Engineer: The target is a YCII-related domain-containing protein from Alphaproteobacteria: MLFAIARRDKPGMAEKRVELLGAHAEYQKGFMDRITFGGGLVADGTDVENFVYGPDGIREVTGNILILDVPNRADAEAFHANDPYTLGGIFELAIIEPFLQRVPPITSE

The starting antibody Fv, numbered sequentially along each chain, is: VH: QVQLVQSGAEVKKPGASVKVSCKGSGYTFTVGPVHWVRQAPGQRLEWIGEILLTFLTTKYNQKFKGRVTLTVDISASTAYMELSSLRSEDTAVYYCARPGGDETLADIIWGQGTLVTVSS VL: DVVMTQSPLSLPVTPGEPASISCRSSQSLLSKEGYNFLNWYLQKPGQSPQLLIYGASTRASGVPDRFSGSGSGTDFTLKISRVEAEDVGVYYCMQNLYIPDTFGQGTKVEIK

This is the structural model for those sequences.
């Protein structure tokens, strides 16, 4: 079952994201086979075509959106709650809701 | 203080099964992975698999071809590794390991190891 | 499986001198986020492994600053600026990007 997870950082979290990058990367790796779509949120005017994450790029990210494939809401909420970014107090807003994918269409037999 | 304490040494015959326990203390045993790693005498470390406590989901090294099962008893703060159809090549020290501290993934705490000897 | 190749496999050192261990991966360990899934472990005689470095270059908690890691992608290095007697043991690099996680052969560091 798909869940949309949308998160927005508190102001001034750029250095905290850099500090927590390793812990977050190690955490999220265990769920990559369940993330069907995801990306970071950036300001208007960001050169997204040539964007390089790294420490400098991570400082420009102010939130994220992802689509998580898990059995139920409790699992989606546990995924968010145990993220090192969440534990480090980065987010001011988190939306976690069931997701109906319409584009691209889901094809099944 | 976070600690992982494993069950004692075991001697098994080929074809048998072994179940090694790994008891955690000093933290909440409900999040993050528990990894299992072995080391045969004089050999490099070899990753067996992990159980992600968040969802109780498992990933295995395919080398073991379904002979390994990872489980957890959350109420006892204990992870288990069961290896079936034992062979002499399975003689090794078996370790559990997991992130330590306040649920950070930056530090890894290892159990003391469990020697499993497979001989006729 | 990702093959991790260490060099040298045996490293006798004199206390107070530097030591350097290389690790090469058969595939890049650099994620799109710019994180290298490369770790260094030390296994002292008769002990469990202990984490020294994660993310190629970040020291684990309590690890002295004489240990440093560098490199990216496929080529990585662990350096000990001044070897102490307590640093003897077998050093392993390990990748955890691709399943199964895999270790190098180990580098035995000993006092000569």
């Amino acid at each position: 079952m798909l869940f949309a997870i949308a998160r927005r950082d508190k102001p001034g979290m750029a250095e905290k994201r850099v500090e927590l990058l390793g812990a977050h990367a190690e955490y999220q790796k265990g769920f990559m086979d369940r993330i069907t779509f995801g990306g970071g949120l950036v300001a208007d005017g960001t050169d997204v075509e040539n964007f390089v994450y790294g420490p400098d790029g991570i400082r420009e990210v102010t939130g994220n959106i992802l689509i998580l494939d898990v059995p139920n809401r409790a699992d989606a909420e546990a995924f968010h709650a145990n993220d090192p970014y969440t534990l480090g107090g980065i987010f001011e807003l988190a939306i976690i809701e069931p997701f109906l994918q319409r584009v691209p269409p889901i094809t099944s037999e | 203080q976070v600690q992982l304490v494993q069950s004692g040494a075991e001697v098994k015959k080929p074809g048998a099964s072994v179940k090694v326990s790994c008891k955690g203390s000093g933290y909440t045993f409900t999040v993050g992975p528990v990894h299992w790693v072995r080391q045969a005498p004089g050999q490099r470390l070899e990753w067996i698999g992990e159980i992600l406590l968040t969802f109780l989901t498992t990933k295995y090294n395919q080398k073991f071809k379904g002979r390994v099962t990872l489980t957890v008893d959350i109420s006892a703060s204990t992870a288990y590794m069961e290896l079936s159809s034992l062979r002499s090549e399975d003689t090794a020290v078996y370790y559990c390991a997991r992130p330590g501290g306040d649920e950070t993934l930056a530090d890894i705490i290892w159990g003391q190891g469990t020697l499993v000897t497979v001989s006729s | 499986d990702v093959v991790m190749t260490q060099s040298p496999l045996s490293l006798p050192v004199t206390p107070g001198e530097p030591a350097s261990i290389s690790c090469r991966s058969s595939q890049s360990l650099l994620s799109k986020e710019g994180y290298n899934f490369l770790n260094w472990y030390l296994q002292k005689p008769g002990q469990s492994p202990q984490l020294l470095i994660y993310g190629a270059s970040t020291r684990a908690s309590g690890v002295p600053d004489r240990f440093s890691g560098s490199g990216s992608g496929t080529d990585f290095t662990l350096k000990i600026s001044r070897v102490e007697a307590e640093d003897v043991g077998v050093y392993y690099c390990m990748q955890n990007l691709y399943i199964p996680d895999t270790f190098g052969q180990g580098t035995k560091v000993e006092i000569k």

Analyst: All structures and outcomes here are computed predictions, not measurements.

Engineer: VH T54, in CDR-H2, only grazes target A78 and N82. Does VH T54L impair binding?

Analyst: No, predicted binding improves greatly, and this mutant becomes the reference. Leucine packs against target F31 and A78, probably filling a hydrophobic patch that threonine hardly reaches.

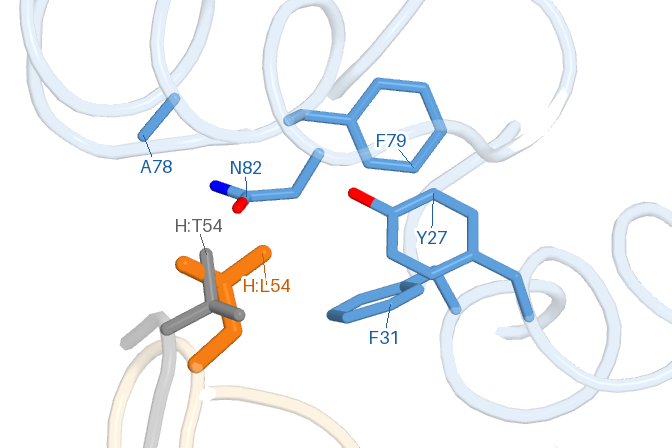
VH T54L, old side chain gray and new orange, with target Y27, F31, A78, F79 and N82 in blue. Each close-up shows one of several predicted models, with close polar atoms joined by dashes; the text goes by what most predictions agree on, which may be fewer bonds.

Engineer: Tell me plainly whether VH L54N, replacing that leucine against target F31 and A78, helps or harms.

Analyst: It harms predicted binding. Asparagine still meets F31 but loses A78, and VH K59 loses its hydrogen bond to the target G30 backbone. A polar amide seems less suited to this patch, so leucine stays.

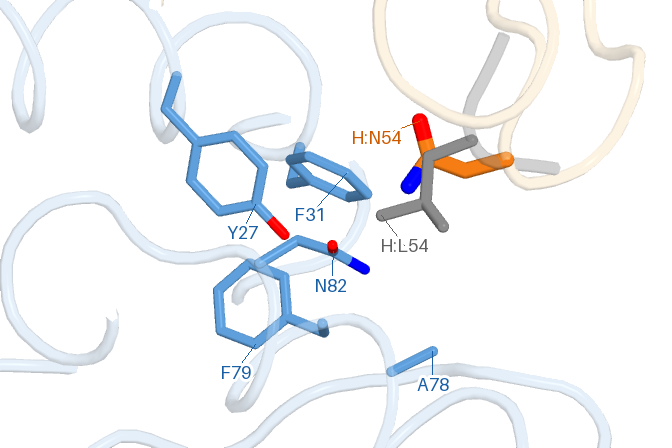
VH L54N beside target Y27, F31, A78, F79 and N82.

Engineer: VL Y35, in CDR-L1, lies against target L21, G22, A25 and E26, hydrogen-bonding to E26. Is VL Y35F worse at binding than the reference?

Analyst: Yes, it is predicted to be far worse. The ring keeps the other three contacts but loses E26, and CDR-H3 contacts shift. Only the hydroxyl is removed, which suggests its hydrogen bond matters.

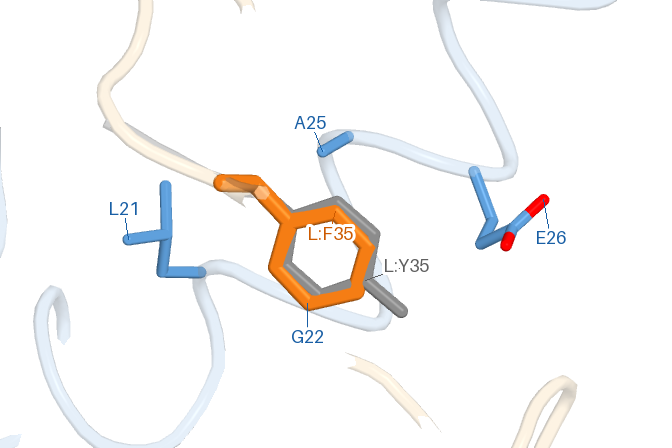
VL Y35F with target L21, G22, A25 and E26.

Engineer: VL E33, in the same loop, lightly brushes target L21, Q28, Y53, G54 and I58. Which direction does binding move with VL E33Y?

Analyst: Downward, in the prediction. Tyrosine brushes the same residues, so the contacts don't explain the drop.

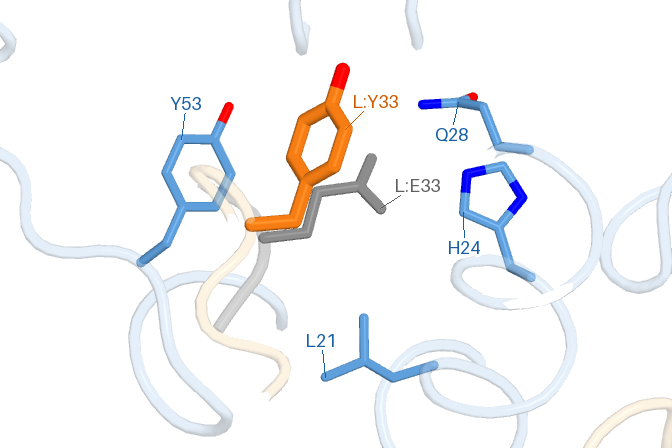
VL E33Y near target L21, H24, Q28 and Y53.

Engineer: VH T57E + VL E33T changes that glutamate along with a CDR-H2 threonine that just reaches target R34. What is the pair likely to do to binding?

Analyst: Diminish it, the prediction says. VH E57 forms a salt bridge with R34 and VL T33 rests on target Y53, but VH K59 loses its bond to target G30, and VH L52 shifts from G30 to F31. The losses may outweigh the gains, though neither mutation can be blamed alone.

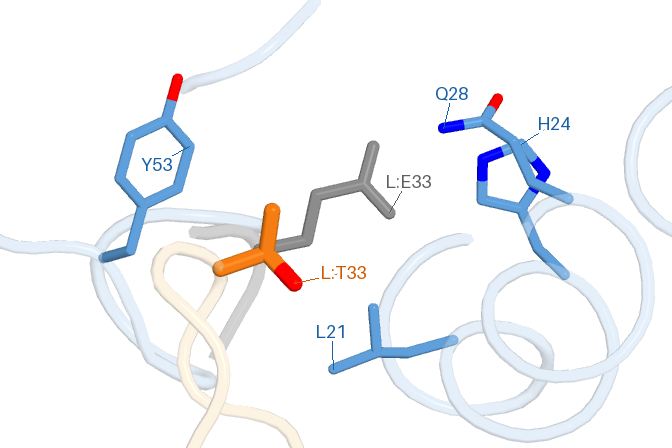
VL E33T near target L21, H24, Q28 and Y53.

Engineer: Does VL E33N, at that same loosely contacting glutamate, tend to improve or spoil binding?

Analyst: It spoils predicted binding badly. No reliable bound arrangement emerges, so there are no contacts to interpret. Every replacement at VL 33 removes a negative charge, which may be the shared cost.

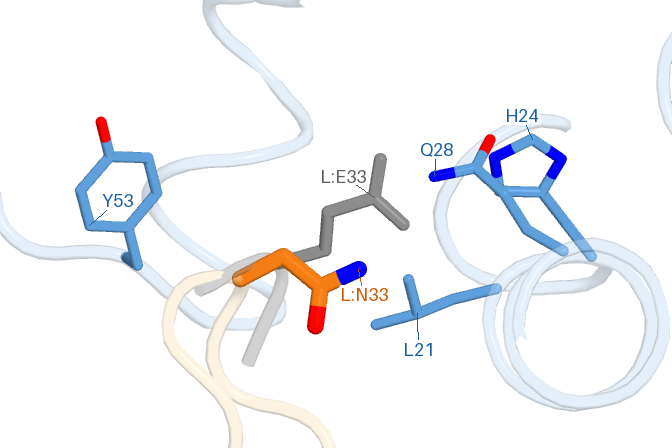
VL E33N with target L21, H24, Q28 and Y53.

Engineer: Does VL Y35V, removing the ring that lies along the target helix and bonds to E26, impair binding?

Analyst: Yes, predicted binding is severely impaired, and the antibody cannot be placed with confidence. Valine is probably too short to cover that surface, and it has no hydroxyl.

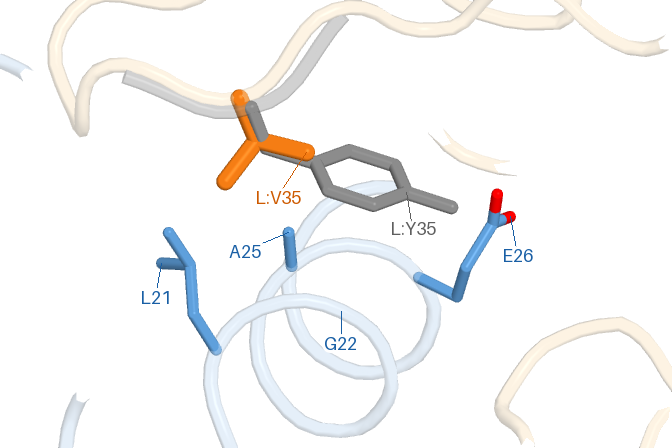
VL Y35V laid onto the earlier design's pose, with target L21, G22, A25 and E26.

Engineer: VH K59, in CDR-H2, hydrogen-bonds to the target G30 backbone. Tell me whether VH K59L helps or harms.

Analyst: It harms predicted binding greatly, leaving the complex's geometry uncertain. Leucine's side chain cannot donate that hydrogen bond and carries no charge, and either loss could contribute.

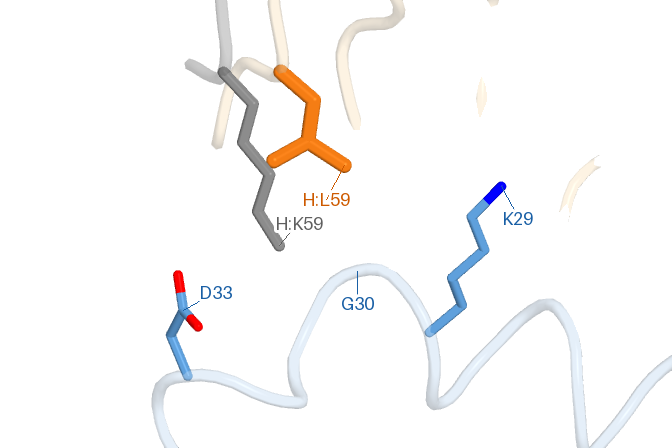
VH K59L beside target K29, G30 and D33.

Engineer: In CDR-H3, VH E103 skims target A23, while VH L105 sits against target Y27. Is VH E103L+L105K worse than the reference?

Analyst: No, it is predicted to bind better and becomes the reference. VH L103 packs against target L87, and VH T104 gains target L20 and L87, while VH K105 only skims A23. The added nonpolar contact may explain it, but the two mutations' effects cannot be separated.

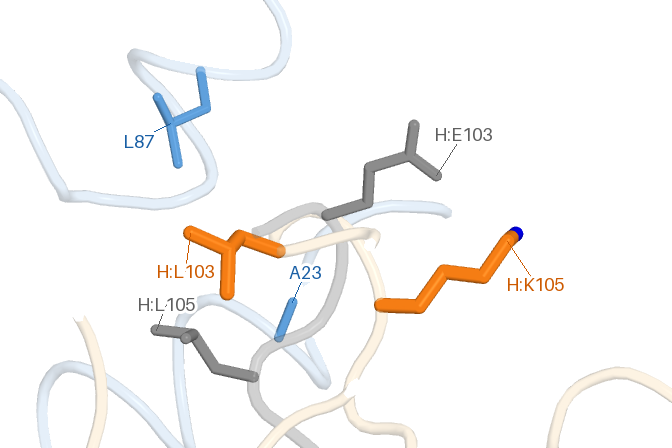
VH E103L+L105K with target A23 and L87, the old binder laid onto the new pose.

Engineer: VL K32, in CDR-L1, makes only glancing contact with target Y53. Which way does binding move with VL K32F?

Analyst: Upward, by prediction, so this mutation also joins the reference. Phenylalanine settles against target M32, and VL E33 gains a hydrogen bond to target H24. Aromatic rings pair well with methionine, which plausibly accounts for the gain.

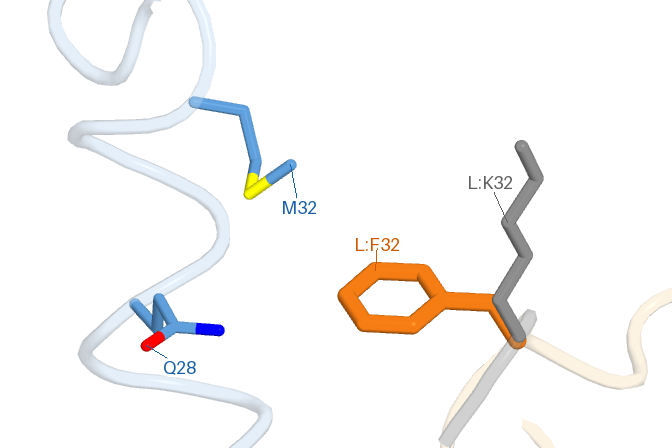
VL K32F beside target Q28 and M32.

Engineer: VH L52, in CDR-H2, rests on target G30 and F31. What is VH L52K likely to do?

Analyst: It is expected to diminish binding. Lysine touches the same residues, so the contacts offer no explanation, though placing a charge against that surface may be costly.

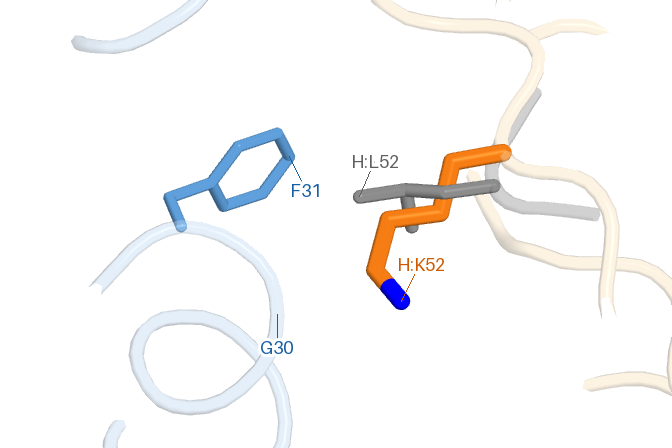
VH L52K with target G30 and F31.

Engineer: VL Y35 still covers target L21, G22, A25 and E26, with its bond to E26. Does VL Y35L tend to improve or spoil binding?

Analyst: It tends to spoil modelled binding. Leucine retains only G22, although VL E33 gains a backbone-to-backbone hydrogen bond with target G54. Hydrophobic bulk apparently cannot replace the ring and hydroxyl.

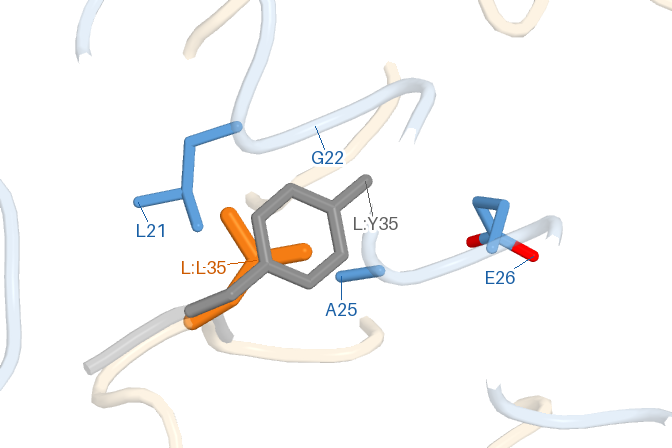
VL Y35L against target L21, G22, A25 and E26.

Engineer: VH T57 hardly touches target R34. Does VH T57E alone impair binding?

Analyst: No, predicted binding is about the same, and the reference stays. Glutamate forms a salt bridge with R34 but sits near negatively charged target D33, so attraction and repulsion may cancel. VH K59 also regains its bond to target G30, absent in this reference, while VH L52 loses target F31.

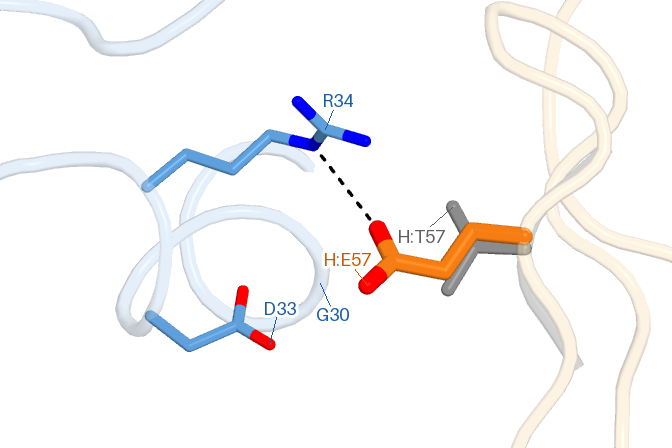
VH T57E near target G30, D33 and R34.

Engineer: VL Y35K+N96Y replaces the tyrosine bonded to target E26 and a CDR-L3 asparagine that also bonds to E26 and has a backbone hydrogen bond with target K29. Plainly, does it help or harm?

Analyst: It harms predicted binding severely, and no trustworthy complex emerges. Losing both partners of E26 is a plausible cause, though each mutation's share is unknown.

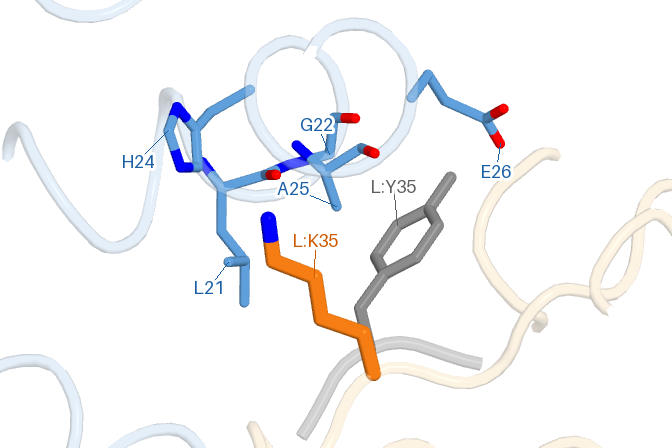
VL Y35K laid onto the earlier design's pose, with target L21, G22, H24, A25 and E26.

Engineer: Which design is best overall?

Analyst: The one carrying VH T54L+E103L+L105K and VL K32F, predicted to bind far better than the start, with a confidently modelled interface: VH: QVQLVQSGAEVKKPGASVKVSCKGSGYTFTVGPVHWVRQAPGQRLEWIGEILLLFLTTKYNQKFKGRVTLTVDISASTAYMELSSLRSEDTAVYYCARPGGDLTKADIIWGQGTLVTVSS VL: DVVMTQSPLSLPVTPGEPASISCRSSQSLLSFEGYNFLNWYLQKPGQSPQLLIYGASTRASGVPDRFSGSGSGTDFTLKISRVEAEDVGVYYCMQNLYIPDTFGQGTKVEIK

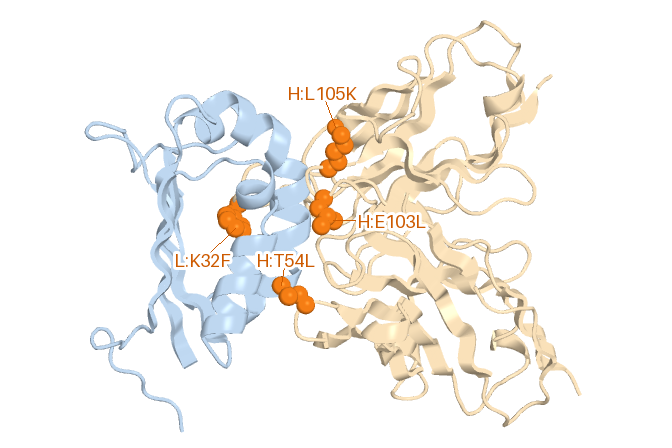
The whole final complex, target pale blue and binder pale orange, with side chains that differ from the start as orange spheres.

Engineer: What does this target want from a binder?

Analyst: The predictions favor nonpolar packing around a few specific hydrogen bonds. VH L52, L54 and F55 gather around target F31, and VL F32 meets target M32. VH L103 and K105 are favored as a pair, with VH L103 and T104 reaching target L87. Target E26 takes hydrogen bonds from VL Y35 and N96, with VL F37 packed alongside, while VL E33 bonds to target H24 and Q28.

They favor keeping tyrosine at VL 35, glutamate at VL 33 and lysine at VH 59, although that lysine's hydrogen bond is missing from the final model. They disfavor small polar residues at VH 54 and lysine at VH 52, and show no net benefit from a glutamate at VH 57, where the target presents both charges side by side.